# Designing a minibinder against a bacterial toxin 44 domain-containing protein

The target is a bacterial toxin 44 domain-containing protein.

Target sequence: MASVPTPGPSSIVIANNMREARQNGMSRNMATASTYYWFYQKIRNGGPWDYKKFDPYFAAFGNFNFGAAGTAAGIPAKILLIGGGWAQNRAGTSKPEWGKWYDKPPYGDDPTDQRNIREGIDYAIQNGY

Starting binder: MDFMDKIPEFAEVISSDNVSDEDKEEMSDIINEIMDIEDEEEIDEEELAKAEKRFEELYKRVA

This is the structural model for those sequences.
């Protein structure tokens, strides 16, 4: 069973974020244009769900929240995982051994980040999203 | 708001098994260009319009 990473804010924050994401989004895998617009405003650098900005040790929690809230908003798992790799590539911090963001896991992303995103996805599903 | 308008189309394309790697990479390059233009203190509207047109033409071809 997936569990919320530590250090980070409490698991209640993840539960609240998933609820907010579903309220502003769609049911599983049904994300629309307005879903992506809304979600980006939350997760972007400097946004309210940019948890590593509050404390660098919250990066795992932030990746988990991205997966969990993204799934609750109705965004498909593949898009969330590719999105992580795309962002890593744009930041210039991808490594050759991680492959290409458009290809296959870990999508050019740090495998630890991808695992945290995947566990967040699984957590949302396990909680009924 | 031009980058934000492209997010749904970009999400569709990058997750598609029917779009070539080369086209995905090209679309990503256009998105990065739009984002970089919009980060400027003075936005070059002519260059932004060109990048948006390239995006729409590529999207029409692959979608």
């Amino acid at each position: 069973m997936a569990s919320v990473p530590t250090p980070g804010p409490s698991s209640i924050v993840i539960a609240n974020n998933m609820r907010e994401a579903r309220q502003n989004g769609m049911s599983r895998n049904m994300a629309t244009a307005s879903t992506y617009y809304w979600f980006y405003q939350k997760i972007r650098n400097g946004g309210p769900w940019d948890y590593k900005k509050f404390d660098p040790y919250f990066a795992a929690f932030g990746n988990f929240n991205f997966g969990a809230a993204g799934t609750a908003a109705g965004i498909p798992a593949k898009i969330l995982l590719i999105g992580g790799g795309w962002a890593q590539n744009r930041a210039g911090t991808s490594k050759p051994e991680w492959g290409k963001w458009y290809d296959k896991p870990p999508y050019g992303d740090d495998p630890t980040d991808q695992r945290n995103i995947r566990e967040g996805i699984d957590y949302a599903i396990q909680n009924g999203y | 708001m031009d980058f934000m308008d492209k997010i749904p189309e970009f999400a569709e394309v990058i997750s598609s098994d029917n779009v070539s790697d080369e086209d995905k990479e090209e679309m990503s390059d256009i998105i990065n260009e739009i984002m970089d233009i919009e980060d400027e203190e003075e936005i070059d509207e002519e260059e932004l319009a060109k990048a948006e047109k390239r995006f729409e033409e590529l999207y029409k071809r692959v979608a």

Every structure and outcome here is a computed prediction, not a measurement.

## Ser15Glu

Binder Ser15, in helix 1, rests against target Ile79. What does a longer, negatively charged side chain do here?

Result: Predicted binding is essentially unchanged, and the starting design remains the incumbent. Glu15 still meets Ile79, plausibly through its methylene groups. Binder Met1 leaves target Tyr37, and binder Asp17 loses its salt bridge to target Lys78, at no evident net cost.

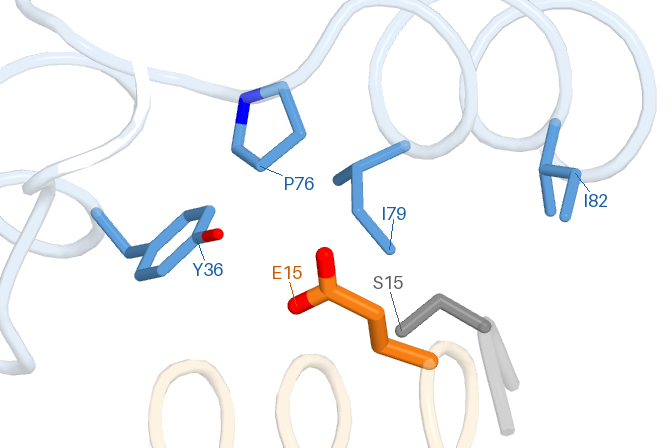
Ser15Glu, with the old side chain gray, the new one orange, and target Tyr36, Pro76, Ile79 and Ile82 blue. In every panel, a dashed line is a polar contact in that particular model; the text follows the consensus of the predictions, so the two can differ.

## Ser28Ile

In helix 2, binder Ser28 hydrogen-bonds to target Trp86 and lies against target Trp101. How do these tryptophans respond to a hydrophobic neighbor?

Result: The design is far less likely to bind, by the model, and is dropped. No reliable binding arrangement emerges. Isoleucine lacks the hydrogen-bonding hydroxyl, and its branched bulk may crowd the rings.

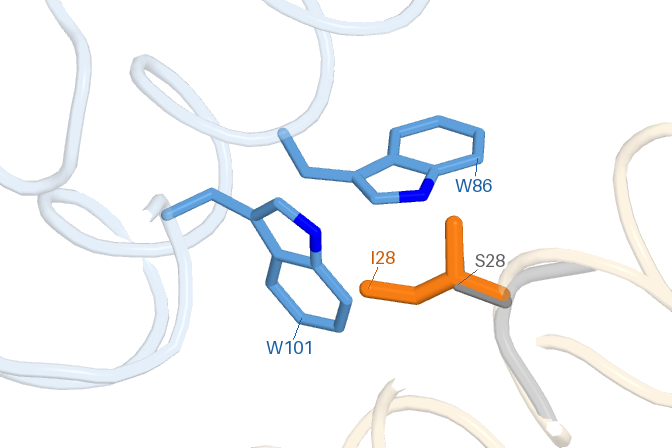
Ser28Ile overlaid on the incumbent's pose, with target Trp86 and Trp101.

## Phe3Leu + Ile7Leu + Ala11Tyr + Asp17Lys

Along helix 1, binder Phe3 touches target Tyr40, Ile7 touches target Tyr36 and Tyr40, and Ala11 touches target Tyr36 and Ile79. In the following loop, Asp17 pairs with target Lys78. What if all four change?

Result: Predicted affinity is lower, so the incumbent stays. The binder cannot be placed with confidence. Tyr11 may be too large, or Lys17 may repel Lys78, but neither effect is isolated.

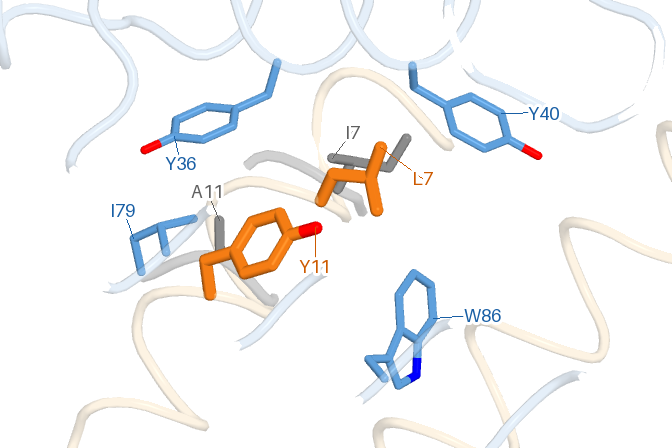
Ala11Tyr and Ile7Leu, with target Tyr36, Tyr40, Ile79 and Trp86.

## Asp21Gly

Binder Asp21, early in helix 2, leans on target Tyr102. What follows from removing its side chain?

Result: This is a predicted gain, and Gly21 is carried forward. Glycine only grazes Tyr102, while binder Lys24 gains contact with target Trp101. Removing the aspartate may let the helix settle better against this aromatic loop.

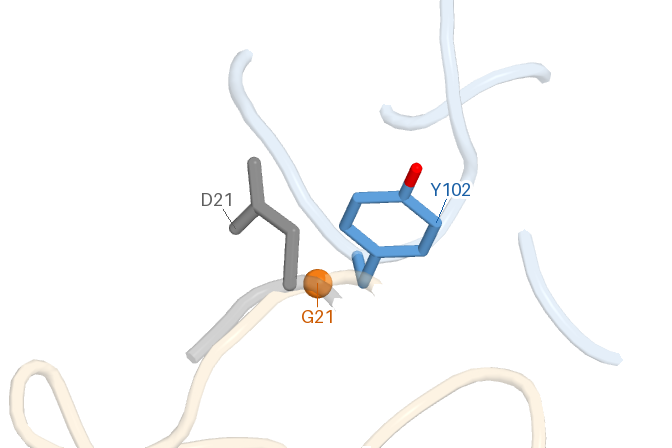
Asp21Gly, with target Tyr102.

## Pro8Lys + Met35Leu

Binder Pro8, in helix 1, touches target Ala33, and Met35, in helix 2, lies against target Trp86 and Arg90. How do lysine and leucine compare?

Result: Predicted affinity is about the same, and neither is kept. Lys8 spans target Thr32, Ala33 and Tyr36, while Leu35 trades Trp86 for target Tyr40. Binder Phe3 and Met4 both leave Tyr40, the former gaining target Tyr37 and the latter target Ala33 and Ser34. These exchanges may cancel out.

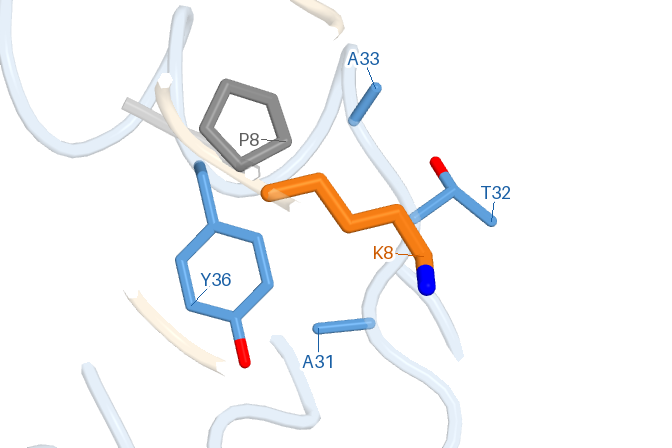
Pro8Lys, with target Ala31, Thr32, Ala33 and Tyr36.

## Ala11Ser

Binder Ala11 sits against target Tyr36 and Ile79. Does adding a hydroxyl matter?

Result: Predicted binding holds roughly level, and alanine stays. Ser11 keeps Ile79 but loses Tyr36. Its small size probably explains why it is tolerated.

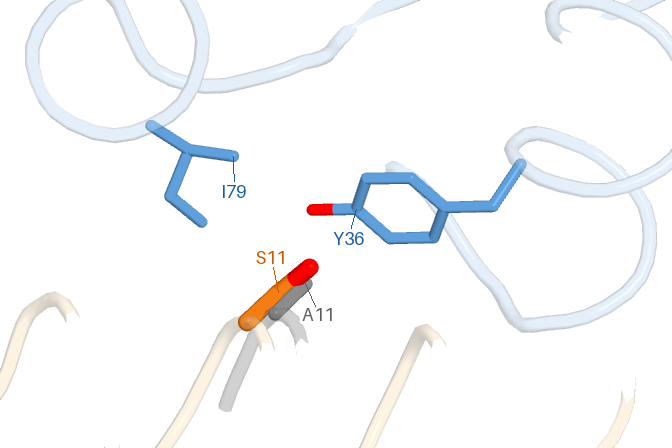
Ala11Ser, with target Tyr36 and Ile79.

## Phe3Leu + Gly21Asp + Glu22Asp + Met35Leu

Binder Phe3 contacts target Tyr40, Gly21 skims target Tyr102, and Met35 meets target Trp86 and Arg90. Glu22, in helix 2, has no lasting target partner. What do two leucines and two aspartates bring?

Result: They bring a predicted loss and are discarded. Leu3 shifts to target Tyr37, and binder Met4 also leaves Tyr40. Asp21 rests on Tyr102, which gains a hydrogen bond from binder Glu25. Leu35 keeps methionine's partners, and Asp22 stays clear. Undoing the favorable Gly21 is a likely contributor, though the other substitutions may share the cost.

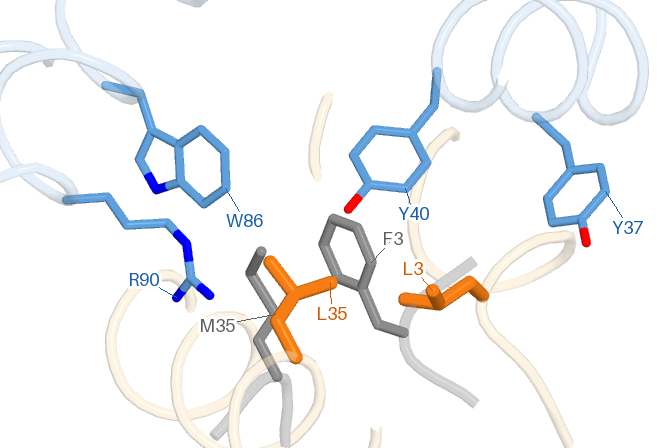
Met35Leu and Phe3Leu, with target Tyr37, Tyr40, Trp86 and Arg90.

## Phe10Tyr + Asp17Ala

Binder Phe10, in helix 1, nestles against target Trp86 and Trp101, while Asp17 forms a salt bridge with target Lys78. What happens when the ring gains a hydroxyl and the loop gives up a charge?

Result: Predicted binding is sharply reduced, and the incumbent stands. The model finds no dependable pose. Burying a hydroxyl beside the tryptophans could be costly, as could removing the salt bridge, and this design cannot separate the two.

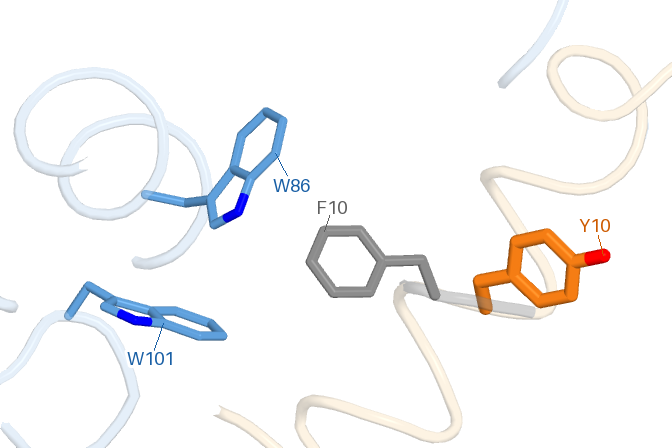
Phe10Tyr overlaid on the incumbent's pose, with target Trp86 and Trp101.

## Lys24Met

Binder Lys24, in helix 2, lies along target Trp101 and Tyr102. How does an uncharged chain of similar length fare?

Result: The substitution is predicted to destabilize the complex, so lysine stays. Met24 touches the same rings, but binder Ser15 loses a backbone hydrogen bond to target Lys78. Aromatic faces attract positive charge, so lysine may offer something that packing alone does not.

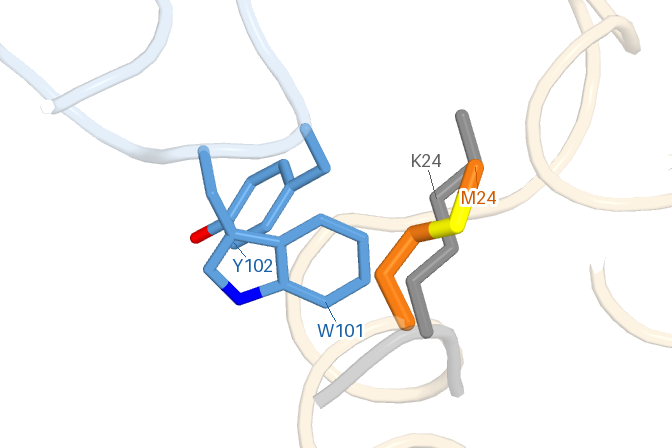
Lys24Met, with target Trp101 and Tyr102.

## Ile7Leu + Pro8Lys

Binder Ile7 contacts target Tyr36 and Tyr40, and Pro8 contacts target Ala33. What comes of changing these neighbors together?

Result: Predicted affinity is higher, and both substitutions enter the incumbent. Leu7 meets target Tyr36 and Tyr37, and Lys8 covers target Thr32, Ala33 and Tyr36. Binder Phe3 gains Tyr37, while binder Met4 exchanges Tyr40 for target Ala33 and Ser34. Both new residues favor helices and may seat helix 1 better. Pro8Lys made no net difference alongside Met35Leu, so Leu7 or the pairing may matter, but neither is tested alone.

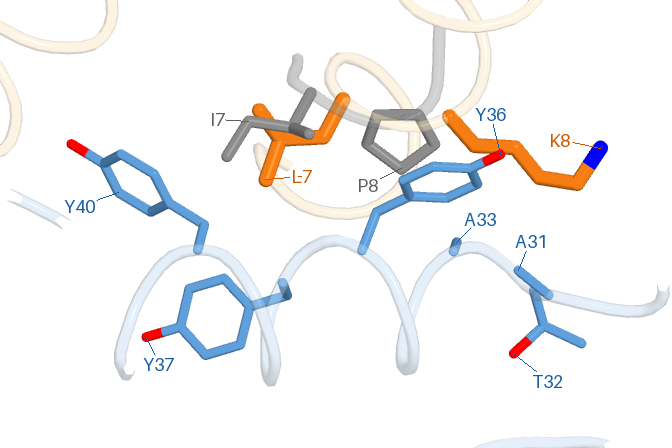
Pro8Lys and Ile7Leu, with target Ala31, Thr32, Ala33, Tyr36, Tyr37 and Tyr40.

## Met4Pro

Binder Met4, in the first turn of helix 1, now touches target Ala33, Ser34 and Tyr37. What does proline do in this spot?

Result: Predicted binding is improved, and Pro4 is kept. It retains Ala33 and Tyr37 and gives up Ser34, so added contact is not the explanation. Proline suits a helix's first turn, where no backbone amide hydrogen is needed, and may stiffen this end.

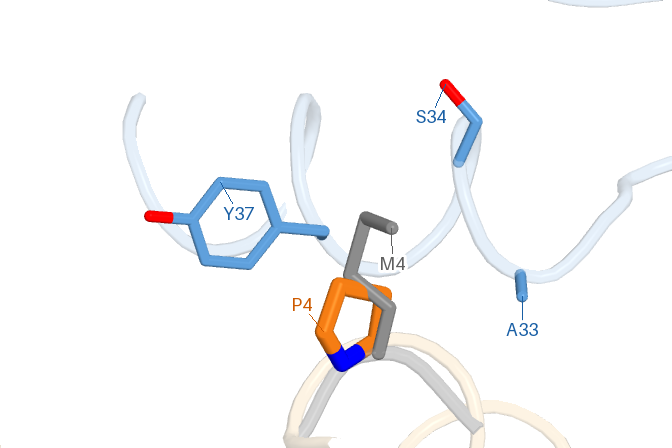
Met4Pro, with target Ala33, Ser34 and Tyr37.

## Lys8Tyr + Met35Gln

Binder Lys8 lies across target Thr32, Ala33 and Tyr36, and Met35 now touches target Tyr40 and Trp86. What if the first becomes aromatic and the second polar?

Result: By the model, this design is less likely to bind, and it is set aside. Tyr8 keeps the same partners, while Gln35 hydrogen-bonds to Tyr40 but leaves Trp86. The new bond may not repay the lost nonpolar packing, although Tyr8 could also contribute.

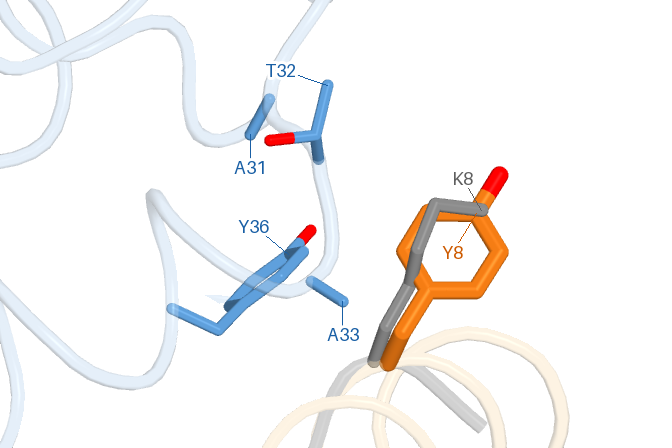
Lys8Tyr, with target Ala31, Thr32, Ala33 and Tyr36.

## Asp2Asn + Met27Ala + Asn32Gln + Glu38Lys

Binder Asn32, in helix 2, touches and hydrogen-bonds to target Arg90. Asp2 in the opening loop, and Met27 and Glu38 in helix 2, make no consistent target contact. Where do these four substitutions lead?

Result: Together they are predicted to stabilize the complex, and all are carried forward. Gln32 rests on Arg90 without the hydrogen bond, and the other three remain off the interface. Arg90 gains a hydrogen bond from binder Ser28 and a salt bridge with binder Asp29. This polar network may explain the gain, though no single substitution can be credited.

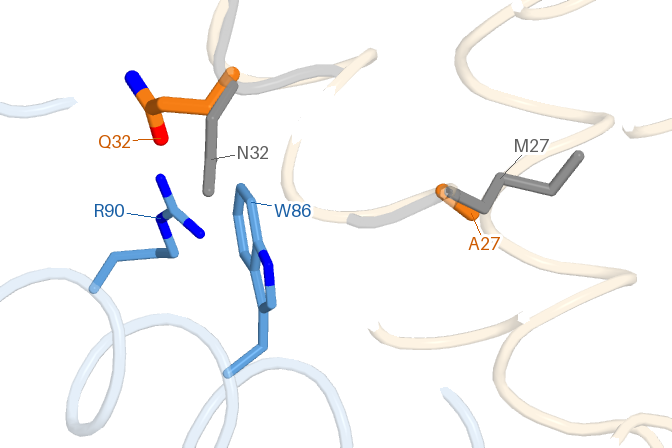
Asn32Gln and Met27Ala, with target Trp86 and Arg90.

## Glu12Leu + Phe55Leu

Neither binder Glu12, in helix 1, nor Phe55, in helix 3, steadily engages the target. Does leucine at both sites make a difference?

Result: There is little predicted change, and the incumbent is retained. Neither leucine takes up a target contact, which may be why, although binder Ile31 slips away from target Trp86.

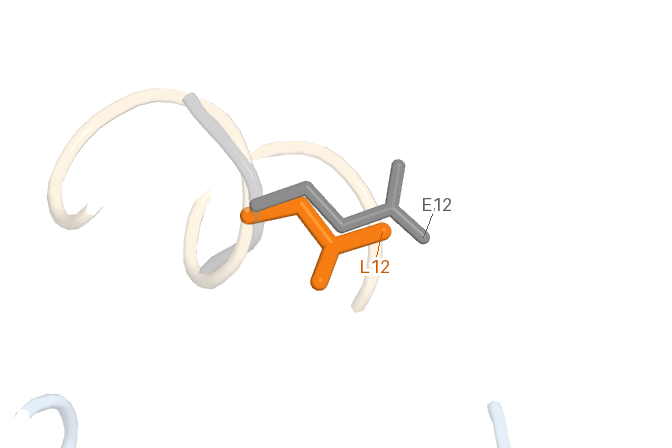
Glu12Leu, with no target residue near enough to draw.

## Pro4Tyr + Phe10Leu

Binder Pro4 meets target Ala33 and Tyr37, and Phe10 meets target Trp86. What if one site gains an aromatic ring as the other gives one up?

Result: The predicted loss is large, and both substitutions are rejected. Tyr4 keeps proline's partners, but Leu10 has no stable hold on the target. Binder Phe3, Ser15 and Lys24 lose target Tyr40, Ile79 and Trp101, respectively. Both designs that alter Phe10 fall steeply, suggesting that its plain ring matters, though each carries another substitution.

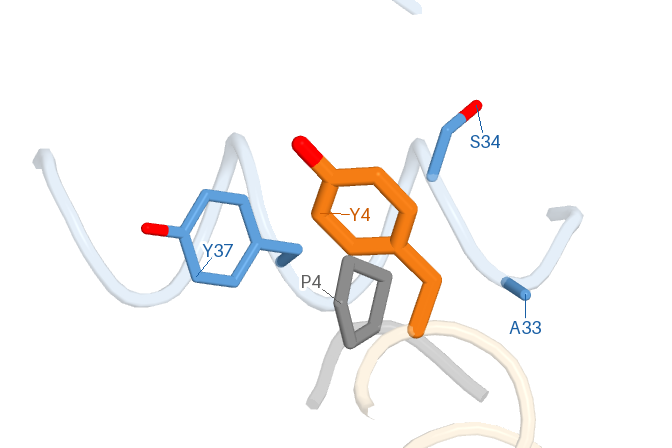
Pro4Tyr, with target Ala33, Ser34 and Tyr37.

## Lys8Asn + Gly21Ile

Binder Lys8 reaches target Thr32, Ala33 and Tyr36, while Gly21 just brushes target Tyr102. What is the effect of shortening one and enlarging the other?

Result: Predicted affinity is lower, leaving the incumbent in place. Asn8 loses Thr32. Ile21 contacts Tyr102, but target Trp101 loses its packing with binder Lys24 and its hydrogen bond with binder Glu25. Binder Ser15 also leaves target Ile79. As with aspartate, a side chain at position 21 may hold helix 2 away from Trp101, though Asn8 may share responsibility.

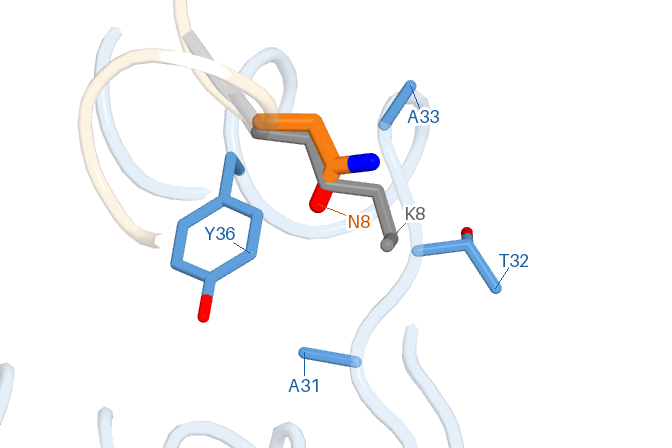
Lys8Asn, with target Ala31, Thr32, Ala33 and Tyr36.

## Asp5Glu + Gln32Glu + Glu45Gln + Glu52Tyr

Binder Asp5, in helix 1, scarcely reaches target Ala33, and Gln32 lies against target Arg90. Glu45 and Glu52, in helix 3, have no regular target partners. How does this combination compare?

Result: Predicted binding is about the same, so none is adopted. Glu5 settles against Ala33 and Glu32 forms a salt bridge with Arg90, while Gln45 and Tyr52 stay off the interface. Binder Ser28 loses its hydrogen bond to Arg90, so one polar interaction may simply replace another.

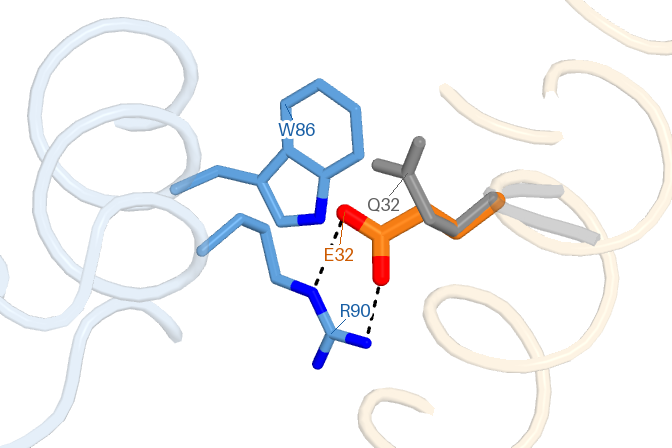
Gln32Glu, with target Trp86 and Arg90.

## What this target wants from a binder

The best design carries Asp2Asn + Met4Pro + Ile7Leu + Pro8Lys + Asp21Gly + Met27Ala + Asn32Gln + Glu38Lys. Its interface is confidently modelled, and its predicted binding is far better than the starting design's.

Final binder: MNFPDKLKEFAEVISSDNVSGEDKEEASDIIQEIMDIKDEEEIDEEELAKAEKRFEELYKRVA

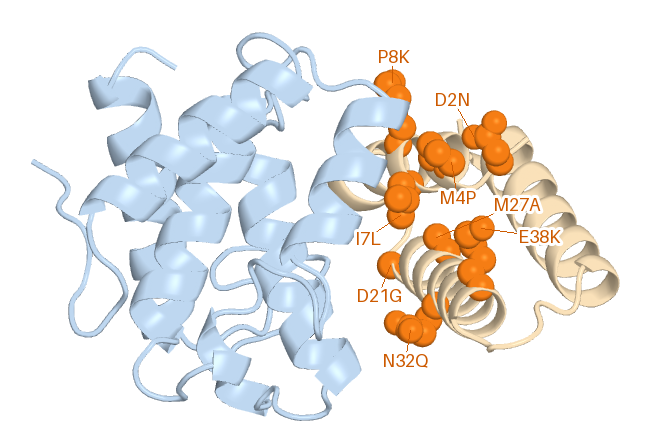
The final complex, with the target pale blue, the binder pale orange and side chains that differ from the start as orange spheres.

On binder helix 1, the predictions favor a largely nonpolar face. Phe3, Pro4, Leu7 and Lys8 cover the target patch of Thr32, Ala33, Tyr36, Tyr37 and Tyr40. Binder Phe10 meets target Trp86, a small residue at position 11 fits against target Ile79, and Ile14 meets target Ile82 and Trp101.

On helix 2, they favor glycine at 21, lysine at 24 against target Trp101 and Tyr102, and a small hydrogen-bonding serine at 28 beside target Trp86 and Arg90. Binder Ile31 and Met35 add nonpolar contact with Trp86. Binder Asp17, Asp29 and Asp39 pair with target Lys78, Arg90 and Arg44, respectively, though none of these salt bridges is tested alone.

The predictions argue most directly against a bulky hydrophobe at 28, aspartate at 21 and methionine at 24. With less certainty, because the substitutions come in groups, they also disfavor replacing Phe10, placing a large ring at 11 or isoleucine at 21, and making position 35 polar.